Engineer: The target is a NIPSNAP domain-containing protein from Actinomycetes: MVAASFGTMTFSETSPEPFSEFETVVELRRYTLHPGRRDELIELFEREFVEPQEAAGAHLFGLFRSRASPDEFVWLRGFRSMAERKAALEEFYFGPVWKEHRSAANETMIDSDNVLLLRPLRRGLASPPPGAGLHVTISPGAPPPDSVFAAFETEPSANTFPQLPVRTDGPFSVWFSRVASPGSFELVPTSRSLIR

The starting nanobody, numbered sequentially along its chain, is: QLQLVESGGGLVQPGGSLRLSCEASGFRLSSSTMAWYRQAPGKQRELVAFIQAFGGSNYADSVKGRFTISRDNAKNTVYLQMNSLRPEDTAIYYCAKLLYDASGEPDVYWGKGTPVTVSS

Modelled complex:
Amino acid sequence: MVAASFGTMTFSETSPEPFSEFETVVELRRYTLHPGRRDELIELFEREFVEPQEAAGAHLFGLFRSRASPDEFVWLRGFRSMAERKAALEEFYFGPVWKEHRSAANETMIDSDNVLLLRPLRRGLASPPPGAGLHVTISPGAPPPDSVFAAFETEPSANTFPQLPVRTDGPFSVWFSRVASPGSFELVPTSRSLIR
Amino acid sequence: QLQLVESGGGLVQPGGSLRLSCEASGFRLSSSTMAWYRQAPGKQRELVAFIQAFGGSNYADSVKGRFTISRDNAKNTVYLQMNSLRPEDTAIYYCAKLLYDASGEPDVYWGKGTPVTVSS
């Protein structure tokens, strides 16, 4: 439904695909919510936080519930570069929408620090293939299999927005697939997720 | 309801050691950034150390090399090992759970505190 609100971004800034050759930095963000409060956060997030982040220069291409972890919200945010990531995060988090709604968002959360700062491994893999099932695998050592539809590795650059911590216990490889593999967990798209 | 209960404080001589414990309830420690703060009489509460759920630890310059923060996720407990204690380490020590939101000030859930006195 709210996909029509893409009007906060011009076509040249918005890829018609979930991943595009324009994003060189991606965050995989896994929030832990208080028991029973995950959907409260998702509702607030989809109502208030999607358009302002995209207007600031972020691309929100994946919003998910974790099936195995009922208190976990998982989401993907992309940027054209590390410099543009810093600028977009400053605009959004120091801006009026976050100031207005941060207390309500924080009230639902236990933790928001489980963040992988990533870069794409393959630029041509832009859309998930047709089918059911969505799985993510995070691996400290193994390279992604050739058959996955999206793959990433730890971005080695220093975190230029330290107000939001990122994990430092890497490096990791991260990939998305239609079929479960050892160590994967299932993602269930929210109503506004571009990756489905 | 979130609770943080500190223990292990007490009176110790300069150069001595103490280990503080903070038992958490109402949330999983394994998913949380945890910290120790301290407040000496007449002073503002100051950060001593923090440990990220999925990352490393960080320390105030005044305690680096002497204090170690750690956690045991199975016991839902965070620790502060304090070695080579000095009289200026005298304070009430507070366990805290942090939630960062990018505004430069984390939301903080406080424990009740445990007093530490370093004197001869």

Analyst: All structures and effects on binding here are computed predictions, not measurements.

Engineer: The first mutant is A53G, in CDR2, where the binder's Ala53 just grazes target Asp111. How does it fare?

Analyst: It outperforms the start in silico and is carried forward. Gly53 has no stable contact with the target, so contacts don't explain the gain.

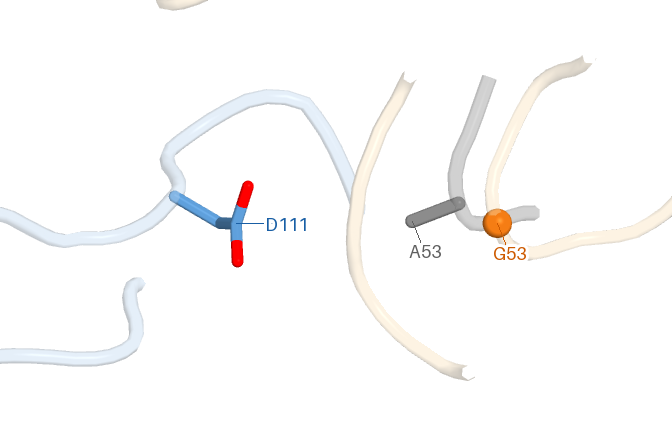
A53G near target Asp111, with the old side chain in gray, the new residue in orange and the target in blue. In every panel, a dashed line is a polar contact in that particular model; only those that persist from model to model count as bonds in the text.

Engineer: What about Q52A, G56N, Y100G and S103L together? In CDR2, Gln52 brushes target Pro165, Val166 and Thr168, and Gly56 also brushes Thr168. In CDR3, Tyr100 rests on target Pro165 and hydrogen-bonds through its backbone to Ser112, while Ser103 grazes target Arg102.

Analyst: Predicted binding is sharply reduced, and no reliable pose emerges. Glycine at 100 may remove packing and loosen the loop, but the four effects can't be separated.

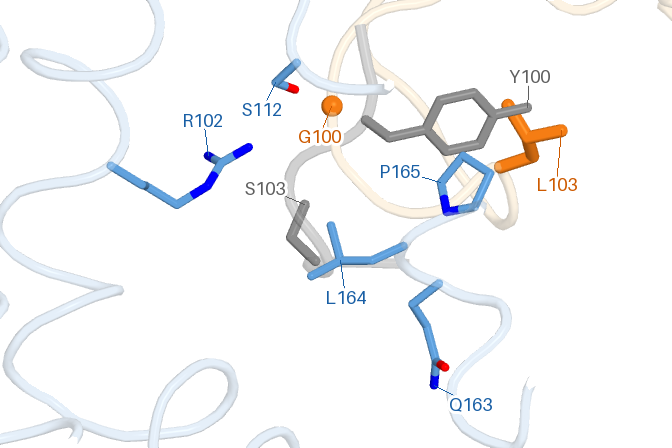
Y100G and S103L, overlaid on the earlier pose, with target Arg102, Ser112 and Pro165.

Engineer: And G56Q, L99N, A102H and S103Q? Besides the light contacts of Gly56 and Ser103, this involves CDR3's Leu99, against target Asn106 and Asp111, and its Ala102, against target Tyr93, Phe161 and Leu164.

Analyst: The set is predicted to be very damaging, leaving the binder without a dependable placement. Histidine may crowd the hydrophobic cluster, or asparagine may lose leucine's packing, though neither is isolated.

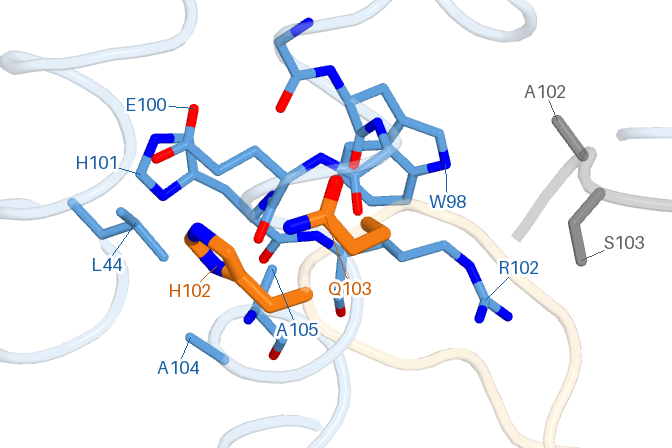
A102H and S103Q, overlaid on the earlier pose, with target Trp98, His101 and Arg102.

Engineer: Take L29V, G56R, D107T and Y109W. The binder's Leu29 in CDR1 and Tyr109 in CDR3 make no lasting target contact. Its Gly56 brushes target Thr168, and its Asp107 forms a salt bridge with target Arg102.

Analyst: Predicted binding is improved, and all four mutations stay. Val29 still makes no stable contact, and the others touch lightly: Arg56 on target Thr168, Thr107 on target Asn106, and Trp109 on target His34, Met109 and Ile110. The salt bridge goes, as does a hydrogen bond from binder Ser31 to target Asp111. Tryptophan's larger ring may compensate, but this mutant alone can't assign credit.

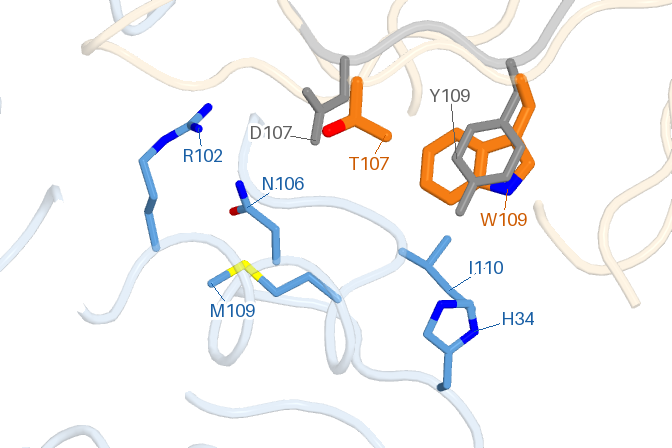
D107T and Y109W with target His34, Arg102, Asn106, Met109 and Ile110.

Engineer: What does Y100P do? The binder's Tyr100 now lies against target Asp113 and Pro165.

Analyst: It is predicted to be advantageous and joins the best design so far. Pro100 keeps the Pro165 contact. Binder Asp101 gains packing against target Trp98, while binder Ser103 settles against target Phe94 and loses a hydrogen bond to Arg102. Proline restricts the backbone, so it may hold CDR3 in a shape that suits its neighbors.

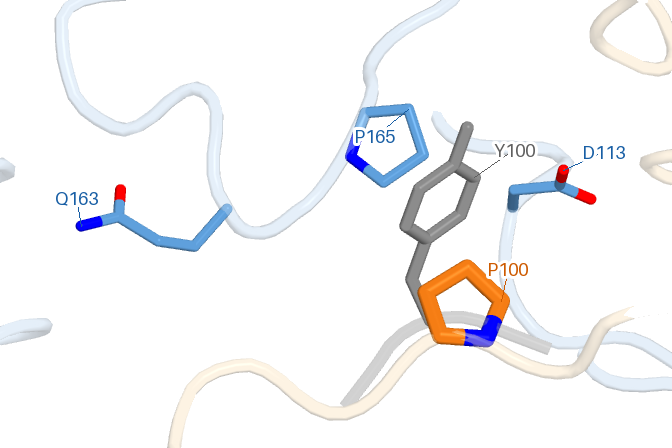
Y100P with target Asp113, Gln163 and Pro165.

Engineer: How about A102L, at the CDR3 alanine nestled against target Tyr93, Phe161 and Leu164?

Analyst: It underperforms the best design so far by a wide margin in silico, with no trustworthy pose. Leucine matches the hydrophobic surroundings, so the likely problem is size.

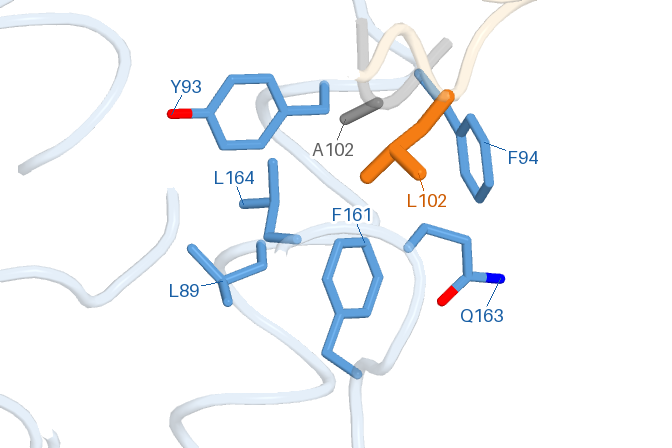
A102L with target Tyr93, Phe94, Phe161 and Leu164.

Engineer: In CDR1, Ser31 lightly touches target Asp111 and Asp113. What happens with S31N?

Analyst: Predicted binding is essentially unchanged, and serine stays. Asparagine makes the same faint contacts, suggesting that either small polar residue serves.

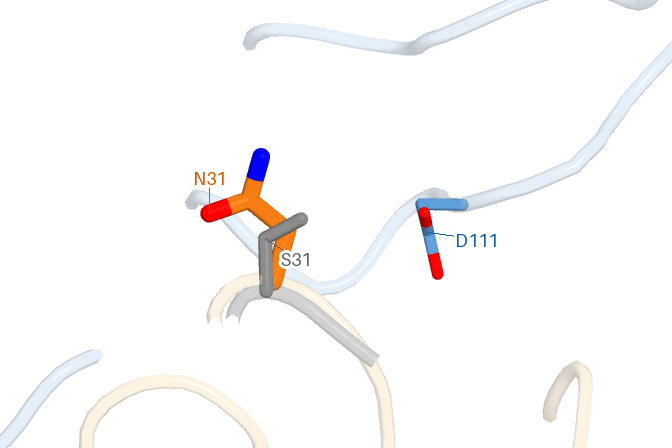
S31N beside target Asp111.

Engineer: Consider F27W, S31Q, D101S and E105D. The binder's Phe27 grazes target Ile110, its Ser31 those same aspartates, and its Glu105 target Arg102. Its Asp101 hydrogen-bonds to target Trp98 and Asn106, presses against Trp98 and Arg102, and forms a salt bridge with that arginine.

Analyst: Predicted binding is greatly reduced, and the pose becomes uncertain. D101S is a plausible cause, since serine lacks aspartate's charge and reach, but the other mutations could contribute.

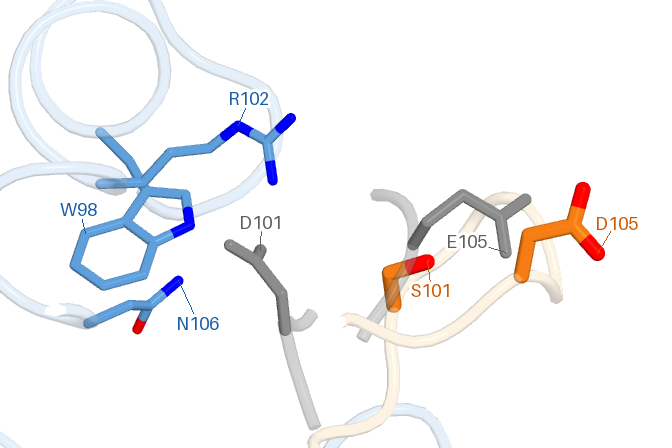
D101S and E105D, overlaid on the earlier pose, with target Trp98, Arg102 and Asn106.

Engineer: Phe54 in CDR2 lies against target Asn114 and Arg167. What about F54L?

Analyst: That is predicted to be severely damaging, and no convincing complex forms. A flat ring can stack against amide and guanidinium groups, which branched leucine probably can't match.

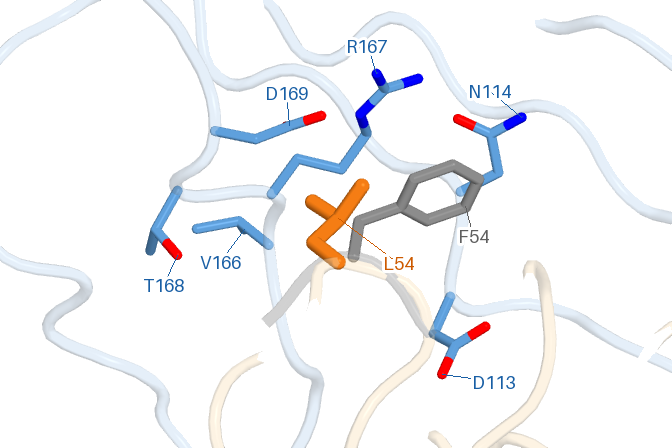
F54L, overlaid on the earlier pose, with target Asn114 and Arg167.

Engineer: Next come S31H, K97H, L99F and A102V. The binder's Lys97 lies against target Ile110, hydrogen-bonds to its backbone and forms a salt bridge with Asp111. Binder Leu99 meets target Asn106, Met109 and Asp111, while binder Ser31 and Ala102 sit as before.

Analyst: This mutant underperforms heavily in silico and can't be placed reliably. Histidine probably can't replace lysine's long, charged side chain, and the bulkier residues at 99 and 102 may not fit. No single cause is established.

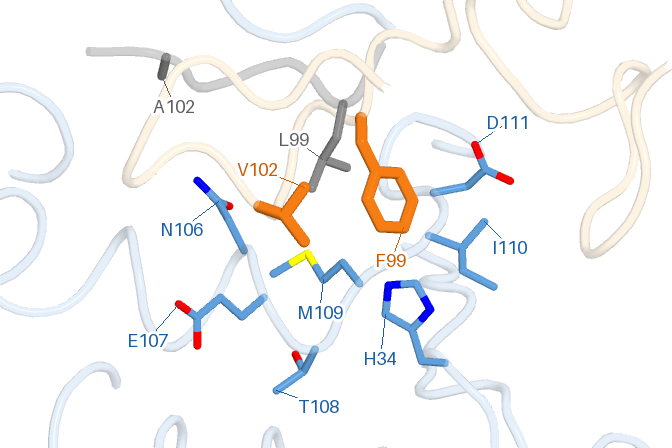
A102V and L99F, overlaid on the earlier pose, with target Asn106, Met109, Ile110 and Asp111.

Engineer: And S103L alone? The binder's Ser103 rests on target Phe94 and hydrogen-bonds to Trp98.

Analyst: It is predicted to be tolerated, without a gain, so serine remains. Leucine lies against target Phe94, Trp98, Lys99 and Arg102, perhaps offsetting the lost hydrogen bond. This suggests it wasn't the main problem when combined with Y100G, although the background differs.

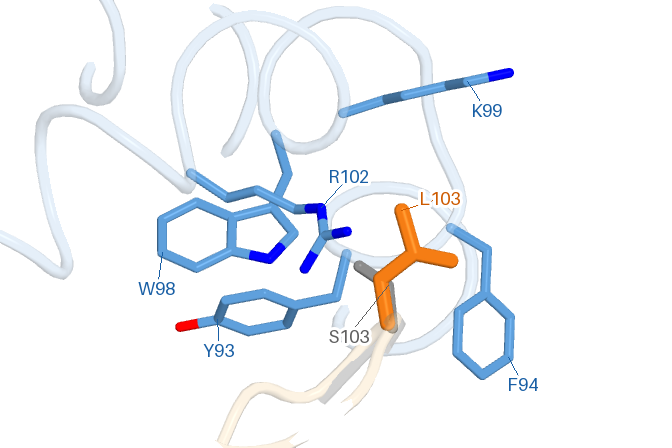
S103L with target Phe94, Trp98, Lys99 and Arg102.

Engineer: What does F54Y do to the CDR2 contact with target Asn114 and Arg167?

Analyst: It leaves predicted binding about unchanged, and phenylalanine stays. Tyrosine keeps both contacts and adds a hydrogen bond to Asn114 with no evident benefit, so the ring seems to be what matters.

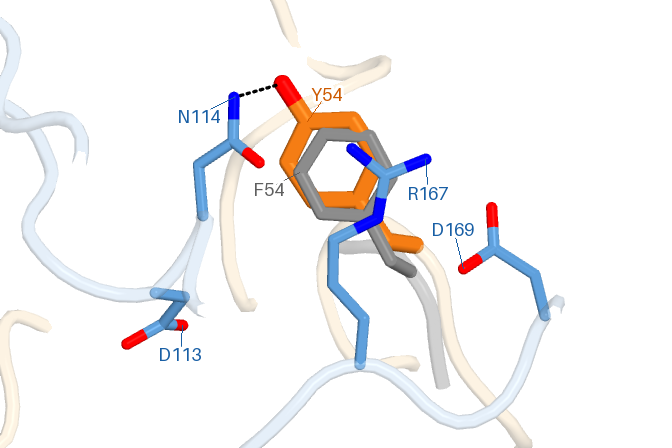
F54Y with target Asn114 and Arg167.

Engineer: Gly26 in CDR1 skims target Ile110. How does G26E fare?

Analyst: The mutation is predicted to be tolerated but isn't carried forward. Glutamate also only skims Ile110, as might be expected at the interface's edge.

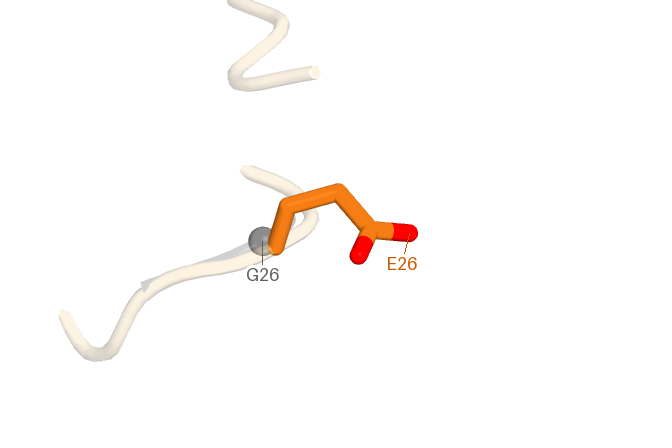
G26E, with no target residue close enough to be drawn.

Engineer: And F54I, again replacing the binder's ring against target Asn114 and Arg167?

Analyst: Predicted binding is strongly reduced. The pose shifts, and Ile54 finds no stable contact. Binder Ser32 loses its hydrogen bond to target Asp111, and binder Pro100 comes off target Pro165. The aromatic ring thus appears to help position the whole nanobody.

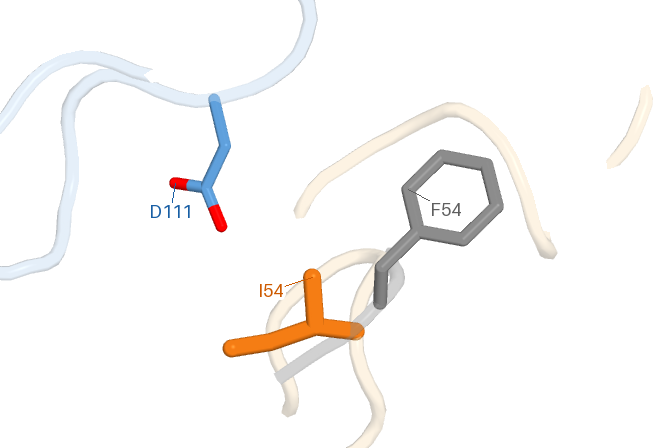
F54I, with the old binder overlaid on the new pose and target Asp111 drawn.

Engineer: What about W109Y? The binder's Trp109 makes light contact with target His34, Met109 and Ile110.

Analyst: It underperforms in silico, so tryptophan stays. Tyrosine still grazes His34 and Met109 but misses Ile110, and binder Ser103 loses its packing against target Phe94. This isolated reversal supports a contribution from Y109W to the earlier gain, possibly through the ring's greater reach.

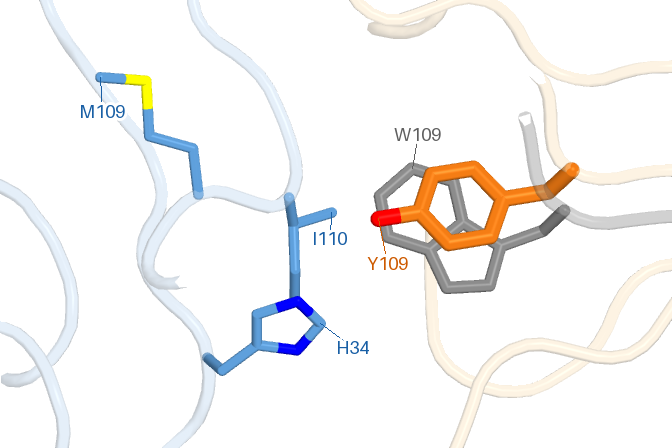
W109Y with target His34, Met109 and Ile110.

Engineer: Take T33Y, F54Q, L99W and S103V. Thr33 in CDR1 hydrogen-bonds to target Asp113. The binder's Phe54 meets target Asn114 and Arg167, its Leu99 target Asn106, Met109 and Asp111, and its Ser103 target Phe94 and Trp98.

Analyst: Together they are predicted to be highly damaging, with no credible pose. That fits the other losses of the ring at 54, though added bulk at 33 and 99 may also hurt.

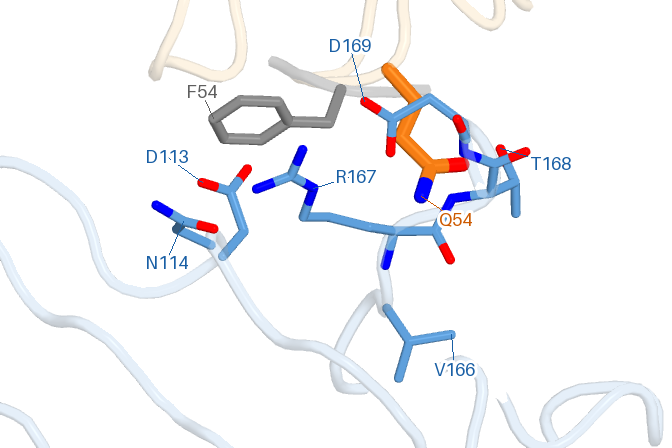
F54Q, overlaid on the earlier pose, with target Asn114 and Arg167.

Engineer: Which design is best overall?

Analyst: The one carrying L29V, A53G, G56R, Y100P, D107T and Y109W, which far outperforms the start in silico and has a confidently predicted interface: QLQLVESGGGLVQPGGSLRLSCEASGFRVSSSTMAWYRQAPGKQRELVAFIQGFGRSNYADSVKGRFTISRDNAKNTVYLQMNSLRPEDTAIYYCAKLLPDASGEPTVWWGKGTPVTVSS

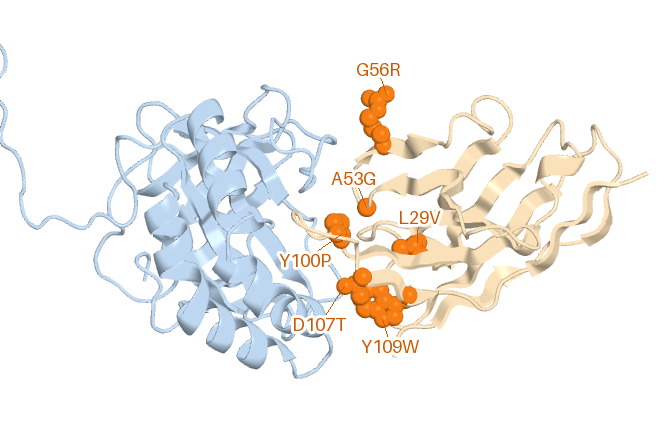
The final complex, with the target in pale blue, the binder in pale orange and side chains that differ from the start as orange spheres.

Engineer: What does this target want from a binder?

Analyst: The predictions favor phenylalanine or tyrosine at 54 against target Asn114 and Arg167, and a small alanine at 102 against target Tyr93, Phe161 and Leu164. They also prefer proline at 100 and tryptophan at 109 over tyrosine.

The modelled interface pairs an acidic Asp101 with target Trp98, Arg102 and Asn106, and a basic Lys97 with target Ile110 and Asp111. The binder's Leu99 adds packing, and its Ser32 and Thr33 hydrogen-bond to target Asp111 and Asp113. None of these is changed alone, so their individual importance is less certain.

Binder positions 26, 31 and 103 accept the single mutations tried. The predictions argue against aliphatic residues at 54, extra bulk at 102, and combinations that remove the charge at 97 or 101.